# Fitting an antibody to a greasy, charge-dotted surface on a C-deglycosylation enzyme

The target was the beta subunit of a C-deglycosylation enzyme from Actinomycetes, possibly one domain of a longer protein. The binder was an antibody Fv, with a heavy chain (HC) and a light chain (LC). Every structure and every verdict below came from a structure prediction model; no assay was run, so whether any design truly binds is unknown. Residues are numbered sequentially along each chain as shown.

Target: MFDGYIFTENSLANVEENDKTIGFEMRTRIPYYRGIPLSMVHDVEVEVDGEAVPREDIRFTADDGKHWFTLGEMETVTFFRWEYADEATVRVLQDGGLAPGEHEVLLRVSARVAYIPVPFSGEMKRTVTV

Starting binder: VH: QVQLQESGPGLVAPSQSLSITCTVSGFSLRFTQINWVRQPPGKGLEWLGMIMELDFTSYNSALKSRLSISKDNSKSQVFLKMNSLHTDDTARYYCARAEFLIILYWGQGTTVTVSS VL: DIVLTQSPASLSASVGETVTITCRASGNIDGDLAWYQQKQGKSPQLLVYYASYLEDGVPSRFSGSGSGTQYSLKINSLQPDDFGSYYCQHVRQLPWTFGGGTKLEIK

Co-folded model of the target and the binder:
């Protein structure tokens, strides 16, 4: 059920800014039945064709691009919430984005709740064509 | 396809220890919460405990002195151990995967009878 | 520990009837409750999570409701496939606990 929400089907696309491809992005939905503050998003991991994307290249927005965060910044965001009904966007900054053709992309999202001292995770791998 | 399968001893004598193995497939055990639940014949479900990422465990308060849950991520196996068995420990034992703290996938269960 | 008390413990009903099963918690669980169905000789299956969300594939004649310490599972227009046992379970805090169960039998 929630694992199927991790990587929204057909959501992966290269991102253009000022006539330049600056990276790629995909959509995710909260892996929990309640909203959480962004500080409770423990981690976001992306792999492309078996290779992990650098953590520092990941950007996250839960409000349709009004506010973008690095994963490090999210650790202190206690008053912005990712709600159950809201898709978030995971963006990877990578000059040129993904090359044309088929790729296997894995997205893993980890979260915490107050009474569990360890994170819980969901993941989804999809074959996408750029 | 998410699958869980329990394998246990069937018949065990009182005062001995119970060991049950849950073998899983279709998902990464490392990132997953596995629960153990038992059901005595004709009775309700009883939560025994769980194991999560980083080997975090939690146990049924009444049974925790006798229970141990462990796993081997590389073998896709979760282990339940219960010491000092009584005839009241006769039950069907299930392993079950939770998604985000909600139990969703259940094994078929294995019956353990504690008798002389 | 939070204790869940289900009522009734057993219930006889006819196909086409509407039934309601209750689950009462010993402390506030703030909607952190699931309902499971178990048919004779089978493993439990999730029906409802977070008190009122139906799992995929569960017929809409099932509905969950409640808040605080009191929760209900309602089954409209019972079908032959609905007979079996029903359990509530909370996920509010550790340890997790199940209710004692409700057996629903054909009249």
């Amino acid at each position: 059920m929630f694992d199927g929400y991790i990587f929204t089907e057909n959501s992966l696309a290269n991102v253009e800014e000022n006539d330049k491809t600056i990276g790629f992005e995909m959509r995710t939905r909260i892996p929990y039945y309640r909203g959480i503050p962004l500080s409770m998003v423990h981690d976001v991991e992306v792999e492309v064709d078996g290779e992990a994307v650098p953590r520092e290249d990941i950007r996250f927005t839960a409000d349709d691009g009004k506010h973008w965060f690095t994963l490090g910044e999210m650790e202190t965001v206690t008053f912005f919430r990712w709600e159950y009904a809201d898709e978030a966007t995971v963006r990877v900054l990578q000059d040129g984005g993904l090359a044309p053709g088929e790729h296997e992309v894995l997205l893993r999202v980890s979260a915490r709740v107050a009474y569990i001292p360890v994170p819980f995770s969901g993941e989804m791998k999809r074959t996408v064509t750029v | 396809q998410v699958q869980l399968q329990e394998s246990g001893p069937g018949l065990v004598a009182p005062s001995q220890s119970l060991s049950i193995t849950c073998t899983v497939s279709g998902f990464s055990l490392r990132f997953t919460q596995i629960n153990w639940v038992r059901q005595p014949p004709g009775k309700g479900l009883e939560w025994l405990g769980m194991i999560m990422e980083l080997d975090f465990t939690s146990y049924n308060s009444a049974l925790k002195s006798r229970l141990s849950i462990s796993k081997d991520n590389s073998k896709s196996q979760v282990f339940l151990k219960m010491n000092s068995l009584h005839t009241d420990d006769t039950a069907r034992y299930y392993c079950a995967r939770a998604e985000f703290l909600i139990i969703l996938y259940w094994g078929q269960g294995t019956t353990v009878t504690v008798s002389s | 520990d939070i204790v869940l008390t289900q009522s009734p413990a057993s219930l006889s009903a006819s196909v086409g009837e509407t039934v309601t099963i209750t689950c009462r918690a010993s402390g506030n669980i703030d909607g952190d409750l699931a309902w499971y169905q178990q048919k004779q000789g089978k493993s439990p299956q999730l029906l409802v999570y977070y008190a009122s969300y139906l799992e995929d594939g569960v017929p809409s004649r099932f509905s969950g409701s409640g808040s605080g310490t009191q929760y209900s599972l309602k089954i409209n227009s019972l079908q032959p496939d609905d007979f079996g046992s029903y359990y509530c379970q909370h996920v509010r805090q550790l340890p997790w606990t199940f209710g004692g169960g409700t057996k629903l039998e054909i009249k």

The site posed a mixed chemical problem. Much of it was greasy: M1, F2 and I6 near the target's N-terminus, P31 in a nearby loop, and V113, I116, P117, V118 and F120 further along. Set into this surface were charged residues, notably the acid D3 and the bases R34 and R108, along with the tyrosines Y32, Y33, Y84 and Y115. A binder had to cover the oily ground while giving the charges suitable partners. In the starting model, HC covered most of the greasy patch and R97 in its third loop formed a salt bridge with D3, while LC D30 and D32 did the same with R34.

## 1. HC E to F at position 99

The E to F variant at HC position 99 was set against the parent sequence, here the starting binder, and its predicted binding was found to be far superior. E99 sat in the third heavy-chain loop, where its side chain hydrogen-bonded to the backbone of the target's F2 but also lay close to D3, a like charge. F99 instead lay against F2, D3, I6, P31 and G122. A likely reason is that a large aromatic ring suited this mostly greasy pocket better than an acid beside another acid. This design became the parent sequence.

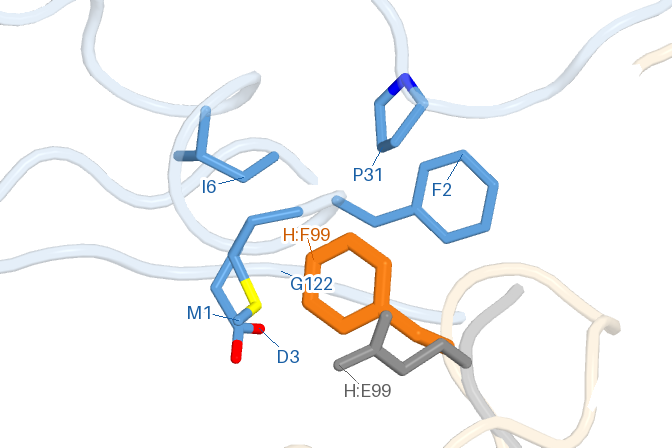
HC position 99 with E in gray and F in orange, beside the target's M1, F2, D3, I6, P31 and G122 in blue. The close-ups each come from a single predicted structure, whose polar contacts are dashed; only those that persist from model to model count as bonds in the text.

## 2. HC E to L at position 53 and HC F to Q at position 100

The double variant, E to L at HC position 53 with F to Q at HC position 100, was predicted to be an equivalent binder of the target when set against the parent sequence. E53, in the second loop, had hydrogen-bonded to the target's S121 and touched F120; L53 moved to P119. F100, in the third loop, had covered I6, P31, Y32, F120 and S121. Q100 kept P31 and Y32, reached M1, and hydrogen-bonded to the backbone of I30. New polar and greasy contacts may have offset those lost, though the pair cannot show what either substitution did alone. The parent sequence was kept.

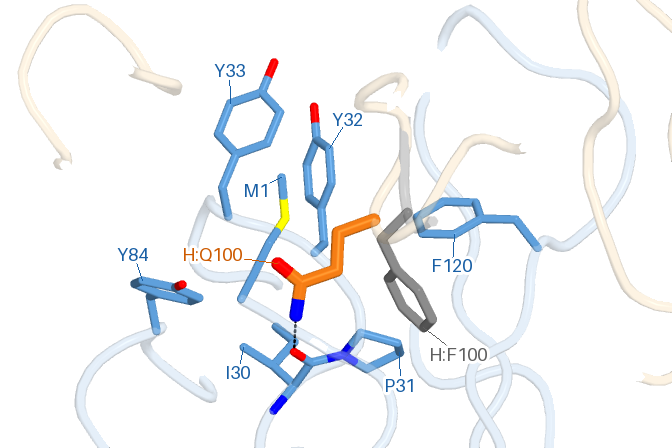
HC position 100 with F in gray and Q in orange, near the target's M1, I30, P31, Y32, Y33, Y84 and F120.

## 3. HC Q to W at position 33

With Q to W adopted at HC position 33, the binder was predicted to bind the target more loosely than the parent sequence. Q33, in the first loop, had rested on the target's F120. W33 covered I116, V118 and F120, which looks like a gain on greasy ground. Yet HC M52 lost I116, HC L54 lost V118, and the backbone hydrogen bond from LC V91 to Y115 disappeared. The inference is that the bulky ring displaced neighbors already serving that surface. The parent sequence was unchanged.

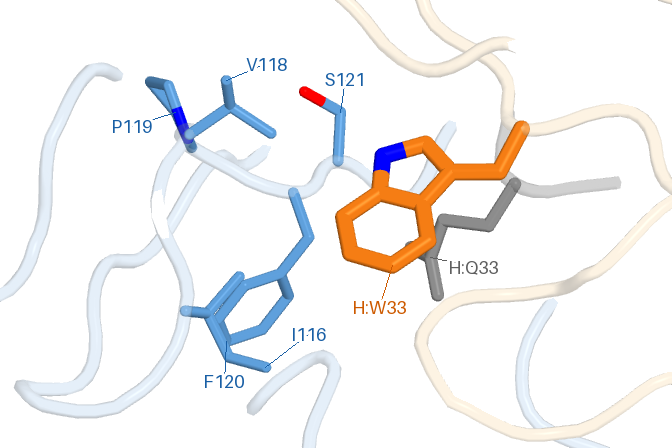
HC position 33 with Q in gray and W in orange, near the target's I116, V118, P119, F120 and S121.

## 4. LC Y to F at position 50

I'd call Y to F at LC position 50 a loser for predicted binding, judged against the parent sequence. Y50, in the second light-chain loop, had lain against the target's Y33 and R34. F50 kept Y33 and gained Y32 but gave up R34, and both HC I102 and LC Y49 lost their contacts with Y33. The substitution removed only a hydroxyl, so the polar edge of tyrosine may have suited the neighborhood of charged R34 better than a purely greasy ring. The parent sequence stayed in place.

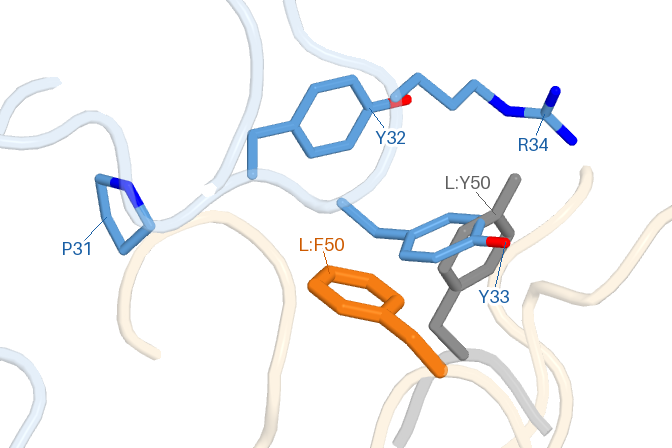
LC position 50 with Y in gray and F in orange, near the target's P31, Y32, Y33 and R34.

## 5. HC F to G at position 100 and HC I to L at position 102

The substitution set F to G at HC position 100 and I to L at HC position 102, standing against the parent sequence, was predicted to outperform it. F100 had covered the target's I6, P31, Y32, F120 and S121; G100, with no side chain, made only slight contact with P31, Y32, Y33 and F120. I102 had touched F2 and Y33, whereas L102 touched M1 and Y33. Elsewhere, HC F99 gained M1, and the side chain of LC E55 hydrogen-bonded to the backbone of M1. Removing a bulky ring may have let the neighbors settle closer to M1, but the two substitutions were not separated, so neither earns the credit. This design became the new parent sequence.

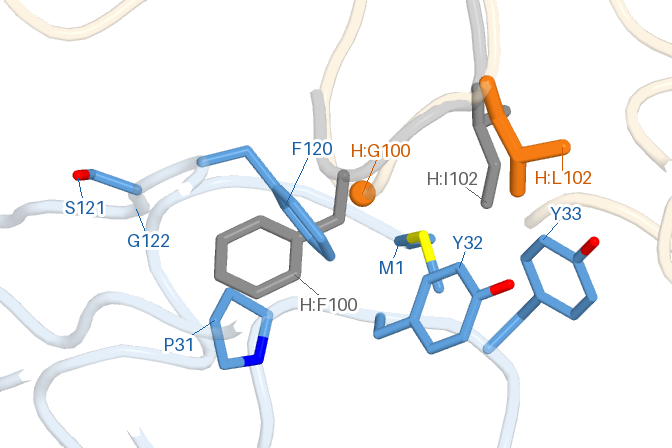
HC positions 100 and 102 with F and I in gray and G and L in orange, near the target's M1, P31, Y32, Y33, F120, S121 and G122.

## 6. HC F to M at position 56 and LC Y to S at position 49

When F to M at HC position 56 and Y to S at LC position 49 were modeled together, the complex with the target was predicted to be strongly destabilized relative to the parent sequence. F56 had covered the target's P117 and V118. Y49, a framework residue, had lain against M1, Y33 and Y84 and hydrogen-bonded to Y84. The model could not place the new side chains reliably, so their contacts cannot be read. Serine is too small to replace tyrosine's broad ring, a plausible contributor, but the share owed to F56 is unknown. The parent sequence was kept.

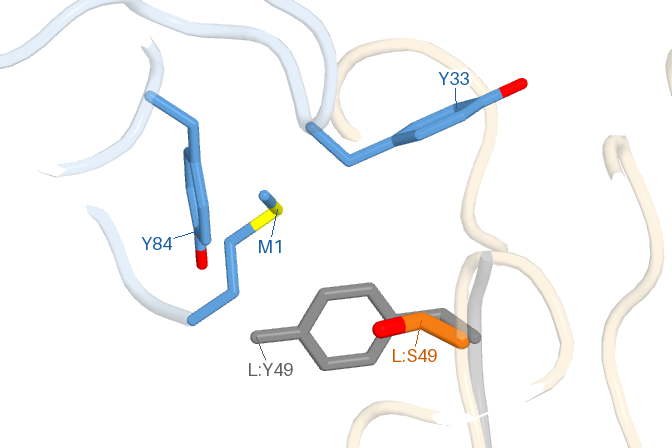
LC position 49 with Y in gray and S in orange, the variant laid onto the earlier design's pose, near the target's M1, Y33 and Y84.

## 7. HC F to D at position 99

The F to D variant at HC position 99 was set against the parent sequence, and its predicted binding was found to be far inferior. F99 had covered the target's M1, F2, D3, I6, P31 and G122. D99 kept contact with F2 and its side chain hydrogen-bonded to the backbone of M1, but the rest of that coverage was gone. HC F31 also lost S121, and HC Q33 and E53 lost F120. A short, charged side chain probably could not repay the greasy contact given up, and one hydrogen bond did not make good the loss. The parent sequence was unchanged.

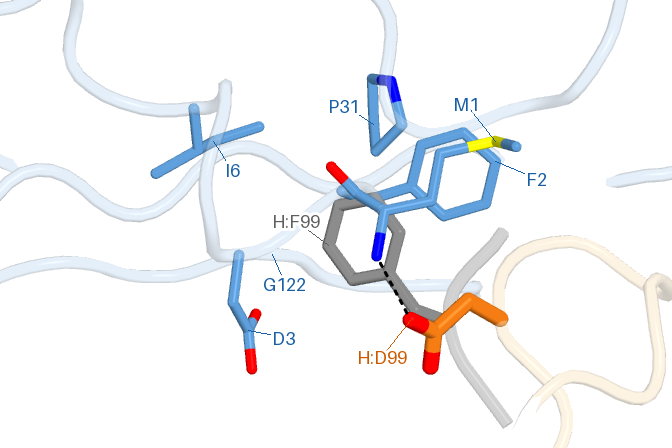
HC position 99 with F in gray and D in orange, near the target's M1, F2, D3, I6, P31 and G122.

## 8. HC L to Y at position 104

The L to Y variant at HC position 104, set against the parent sequence, was predicted to be an equivalent binder of the target. L104, late in the third loop, had only grazed the target's M1. Y104 lay more fully against M1 and its side chain hydrogen-bonded to the M1 backbone. Meanwhile HC Q33 lost F120 and LC Y49 lost M1, which may have cancelled the local gain. The parent sequence stayed in place.

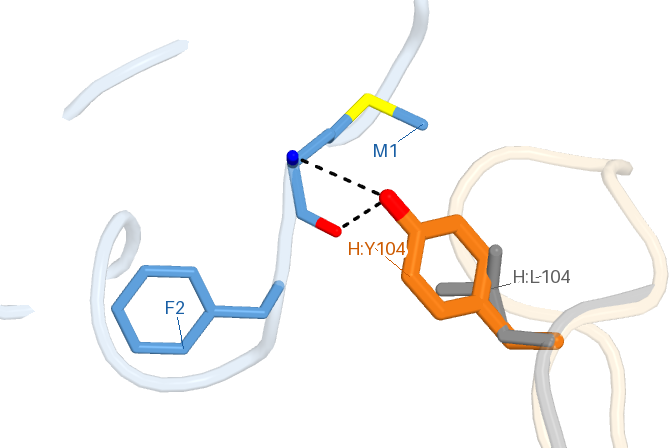
HC position 104 with L in gray and Y in orange, near the target's M1 and F2.

## 9. HC L to F at position 54

With L to F adopted at HC position 54, the binder was predicted to bind the target as the parent sequence did. L54, in the second loop, had touched the target's V118; F54 touched V118 and P119. HC L101 also gained V113 and I116, while HC F31 lost S121 and HC Q33 and E53 lost F120. Both side chains are greasy, which fits this patch, and the extra reach seems to have been balanced by losses elsewhere. The parent sequence was kept.

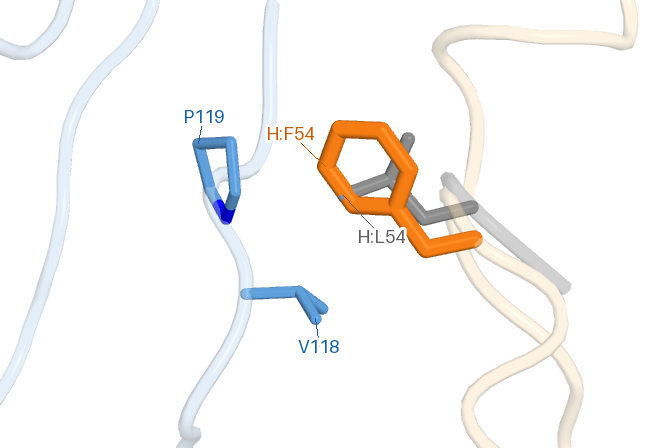
HC position 54 with L in gray and F in orange, near the target's V118 and P119.

## 10. LC Q to E at position 93

I'd call Q to E at LC position 93 neutral for predicted binding against the parent sequence. This residue, in the third light-chain loop, grazed the target's Y115 both before and after. The substitution added a negative charge at nearly the same size, and with so little contact at stake, the charge probably had little to act on. The parent sequence was unchanged.

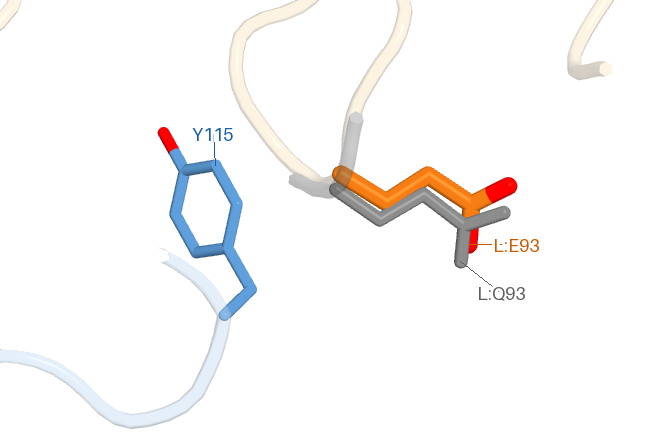
LC position 93 with Q in gray and E in orange, near the target's Y115.

## 11. HC L to F at position 102 and LC Y to R at position 49

The substitution set L to F at HC position 102 and Y to R at LC position 49, standing against the parent sequence, was predicted to underperform it by a wide margin. L102 had touched the target's M1 and Y33, close to where Y49 met M1, Y33 and Y84 and hydrogen-bonded to Y84. Neither new side chain was placed reliably. Arginine brought a positive charge in place of an aromatic ring, a possible source of trouble, but the larger F102 could equally have contributed. The parent sequence stayed in place.

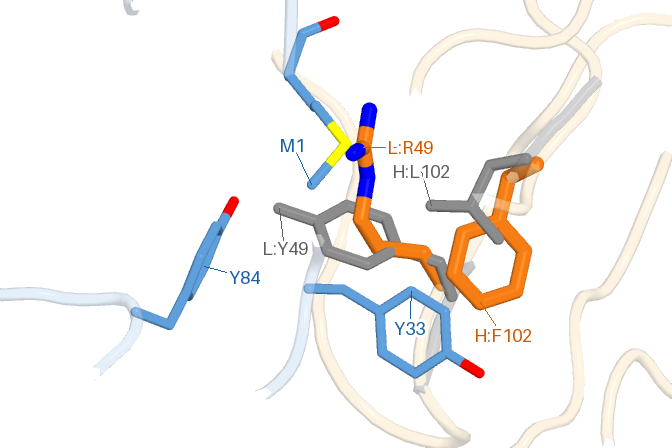
HC position 102 and LC position 49 with L and Y in gray and F and R in orange, the variant laid onto the earlier design's pose, near the target's M1, Y33 and Y84.

## 12. HC Y to F at position 105 and LC E to M at position 55

When Y to F at HC position 105 and E to M at LC position 55 were modeled together, predicted binding to the target was unaffected relative to the parent sequence. Y105 had hydrogen-bonded to the target's D3, and F105 made only faint contact there. E55 had hydrogen-bonded through its side chain to the backbone of M1, while M55 lay against F2. Greasy contact with F2 may have made up for the lost hydrogen bonds, though the two effects remain entangled. The parent sequence was kept.

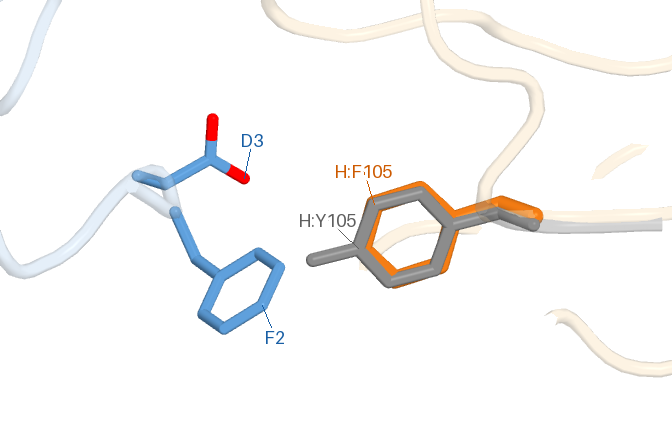
HC position 105 with Y in gray and F in orange, near the target's F2 and D3.

## 13. HC R to L at position 97 and LC W to Y at position 96

The double variant, R to L at HC position 97 with W to Y at LC position 96, was set against the parent sequence, and its predicted binding was found to be far inferior. R97 had formed a salt bridge with the target's D3, and W96 had hydrogen-bonded to Y115. The model gave no dependable placement for either replacement. Leucine carries no charge and so could not pair with D3, which probably mattered, but the part played by W96 was not isolated. The parent sequence was unchanged.

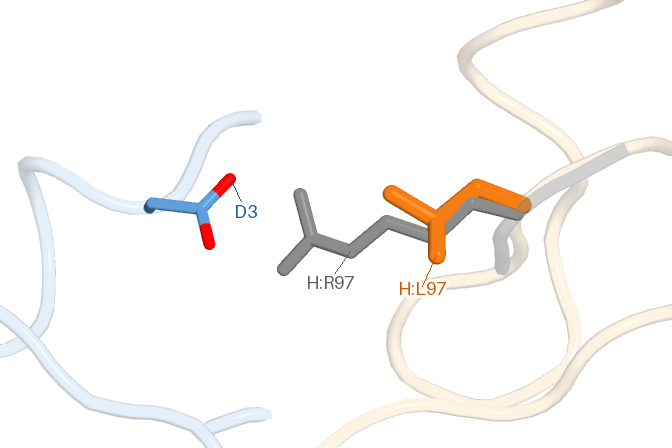
HC position 97 with R in gray and L in orange, the variant laid onto the earlier design's pose, near the target's D3.

## 14. HC Y to L at position 105 and LC Y to F at position 53

The double variant, Y to L at HC position 105 with Y to F at LC position 53, was predicted to be an equivalent binder of the target when set against the parent sequence. L105 lost the hydrogen bond to the target's D3 and made no lasting contact. F53 still lay against Y84, as Y53 had. The ring at position 53 was preserved, which may explain why its hydroxyl was not missed. The parent sequence stayed in place.

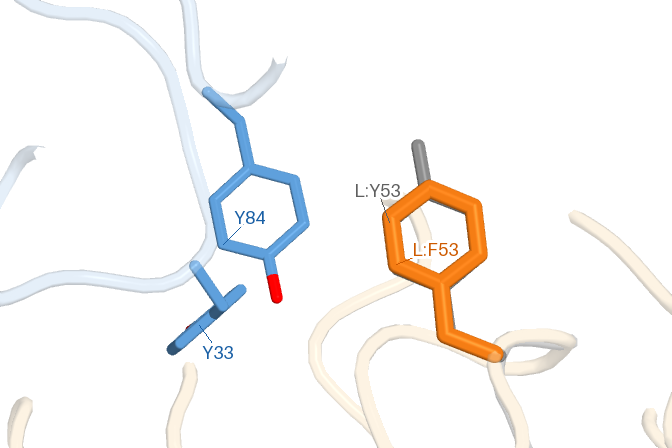
LC position 53 with Y in gray and F in orange, near the target's Y33 and Y84.

## The best design and what this target wants

The best design overall was the one carrying F99, G100 and L102 in HC, predicted to bind far better than the starting binder.

Final binder: VH: QVQLQESGPGLVAPSQSLSITCTVSGFSLRFTQINWVRQPPGKGLEWLGMIMELDFTSYNSALKSRLSISKDNSKSQVFLKMNSLHTDDTARYYCARAFGLLILYWGQGTTVTVSS VL: DIVLTQSPASLSASVGETVTITCRASGNIDGDLAWYQQKQGKSPQLLVYYASYLEDGVPSRFSGSGSGTQYSLKINSLQPDDFGSYYCQHVRQLPWTFGGGTKLEIK

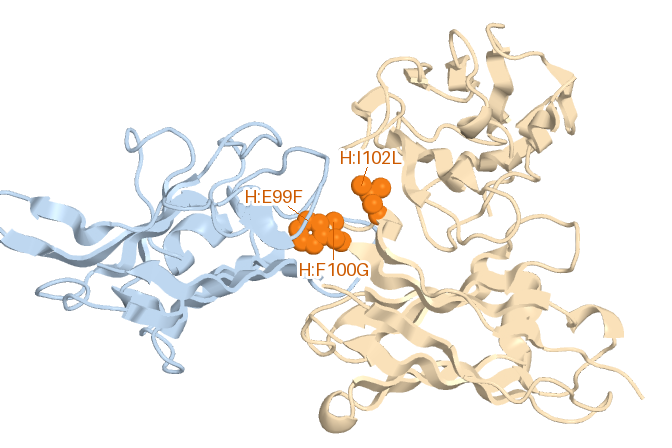
The whole final complex, with the target in pale blue, the binder in pale orange, and the side chains that differ from the start as orange spheres.

The predictions favored, above all, a large aromatic side chain at HC position 99, set among the target's M1, F2, I6 and P31. Both acids tried there ranked far below F, each in a single-substitution comparison. Nearby, HC R97 appeared worth keeping as the charged partner of D3, although its replacement was tested only alongside that of LC W96, which also deserves caution.

Bulk was not always welcome. W at HC position 33 covered more greasy surface yet was predicted to weaken binding. At HC position 100, G appeared in the better design alongside L102, and Q was tolerated alongside L53, so a large ring there seemed unnecessary. F at HC position 102 appeared only in a much weaker pair.

On the light chain, the predictions favored Y at position 50, where losing the hydroxyl alone was costly. Y49 looked important too: both designs that replaced it, with S or R, fell far behind, though each carried a second substitution. HC F56 shares that doubt, having been changed only alongside Y49. LC D30 and D32 formed salt bridges with R34 and were never varied, so keeping them is sensible rather than proven.

Other positions looked forgiving. HC 54 accepted L or F, HC 104 accepted L or Y, and LC 93 accepted Q or E. HC 105 tolerated F or L, LC 53 tolerated F and LC 55 tolerated M, but only in paired tests. The broader lesson is to fill the greasy pocket near F2, pair the charges with their opposites, and avoid acids beside D3 or added bulk that costs neighboring residues their contacts.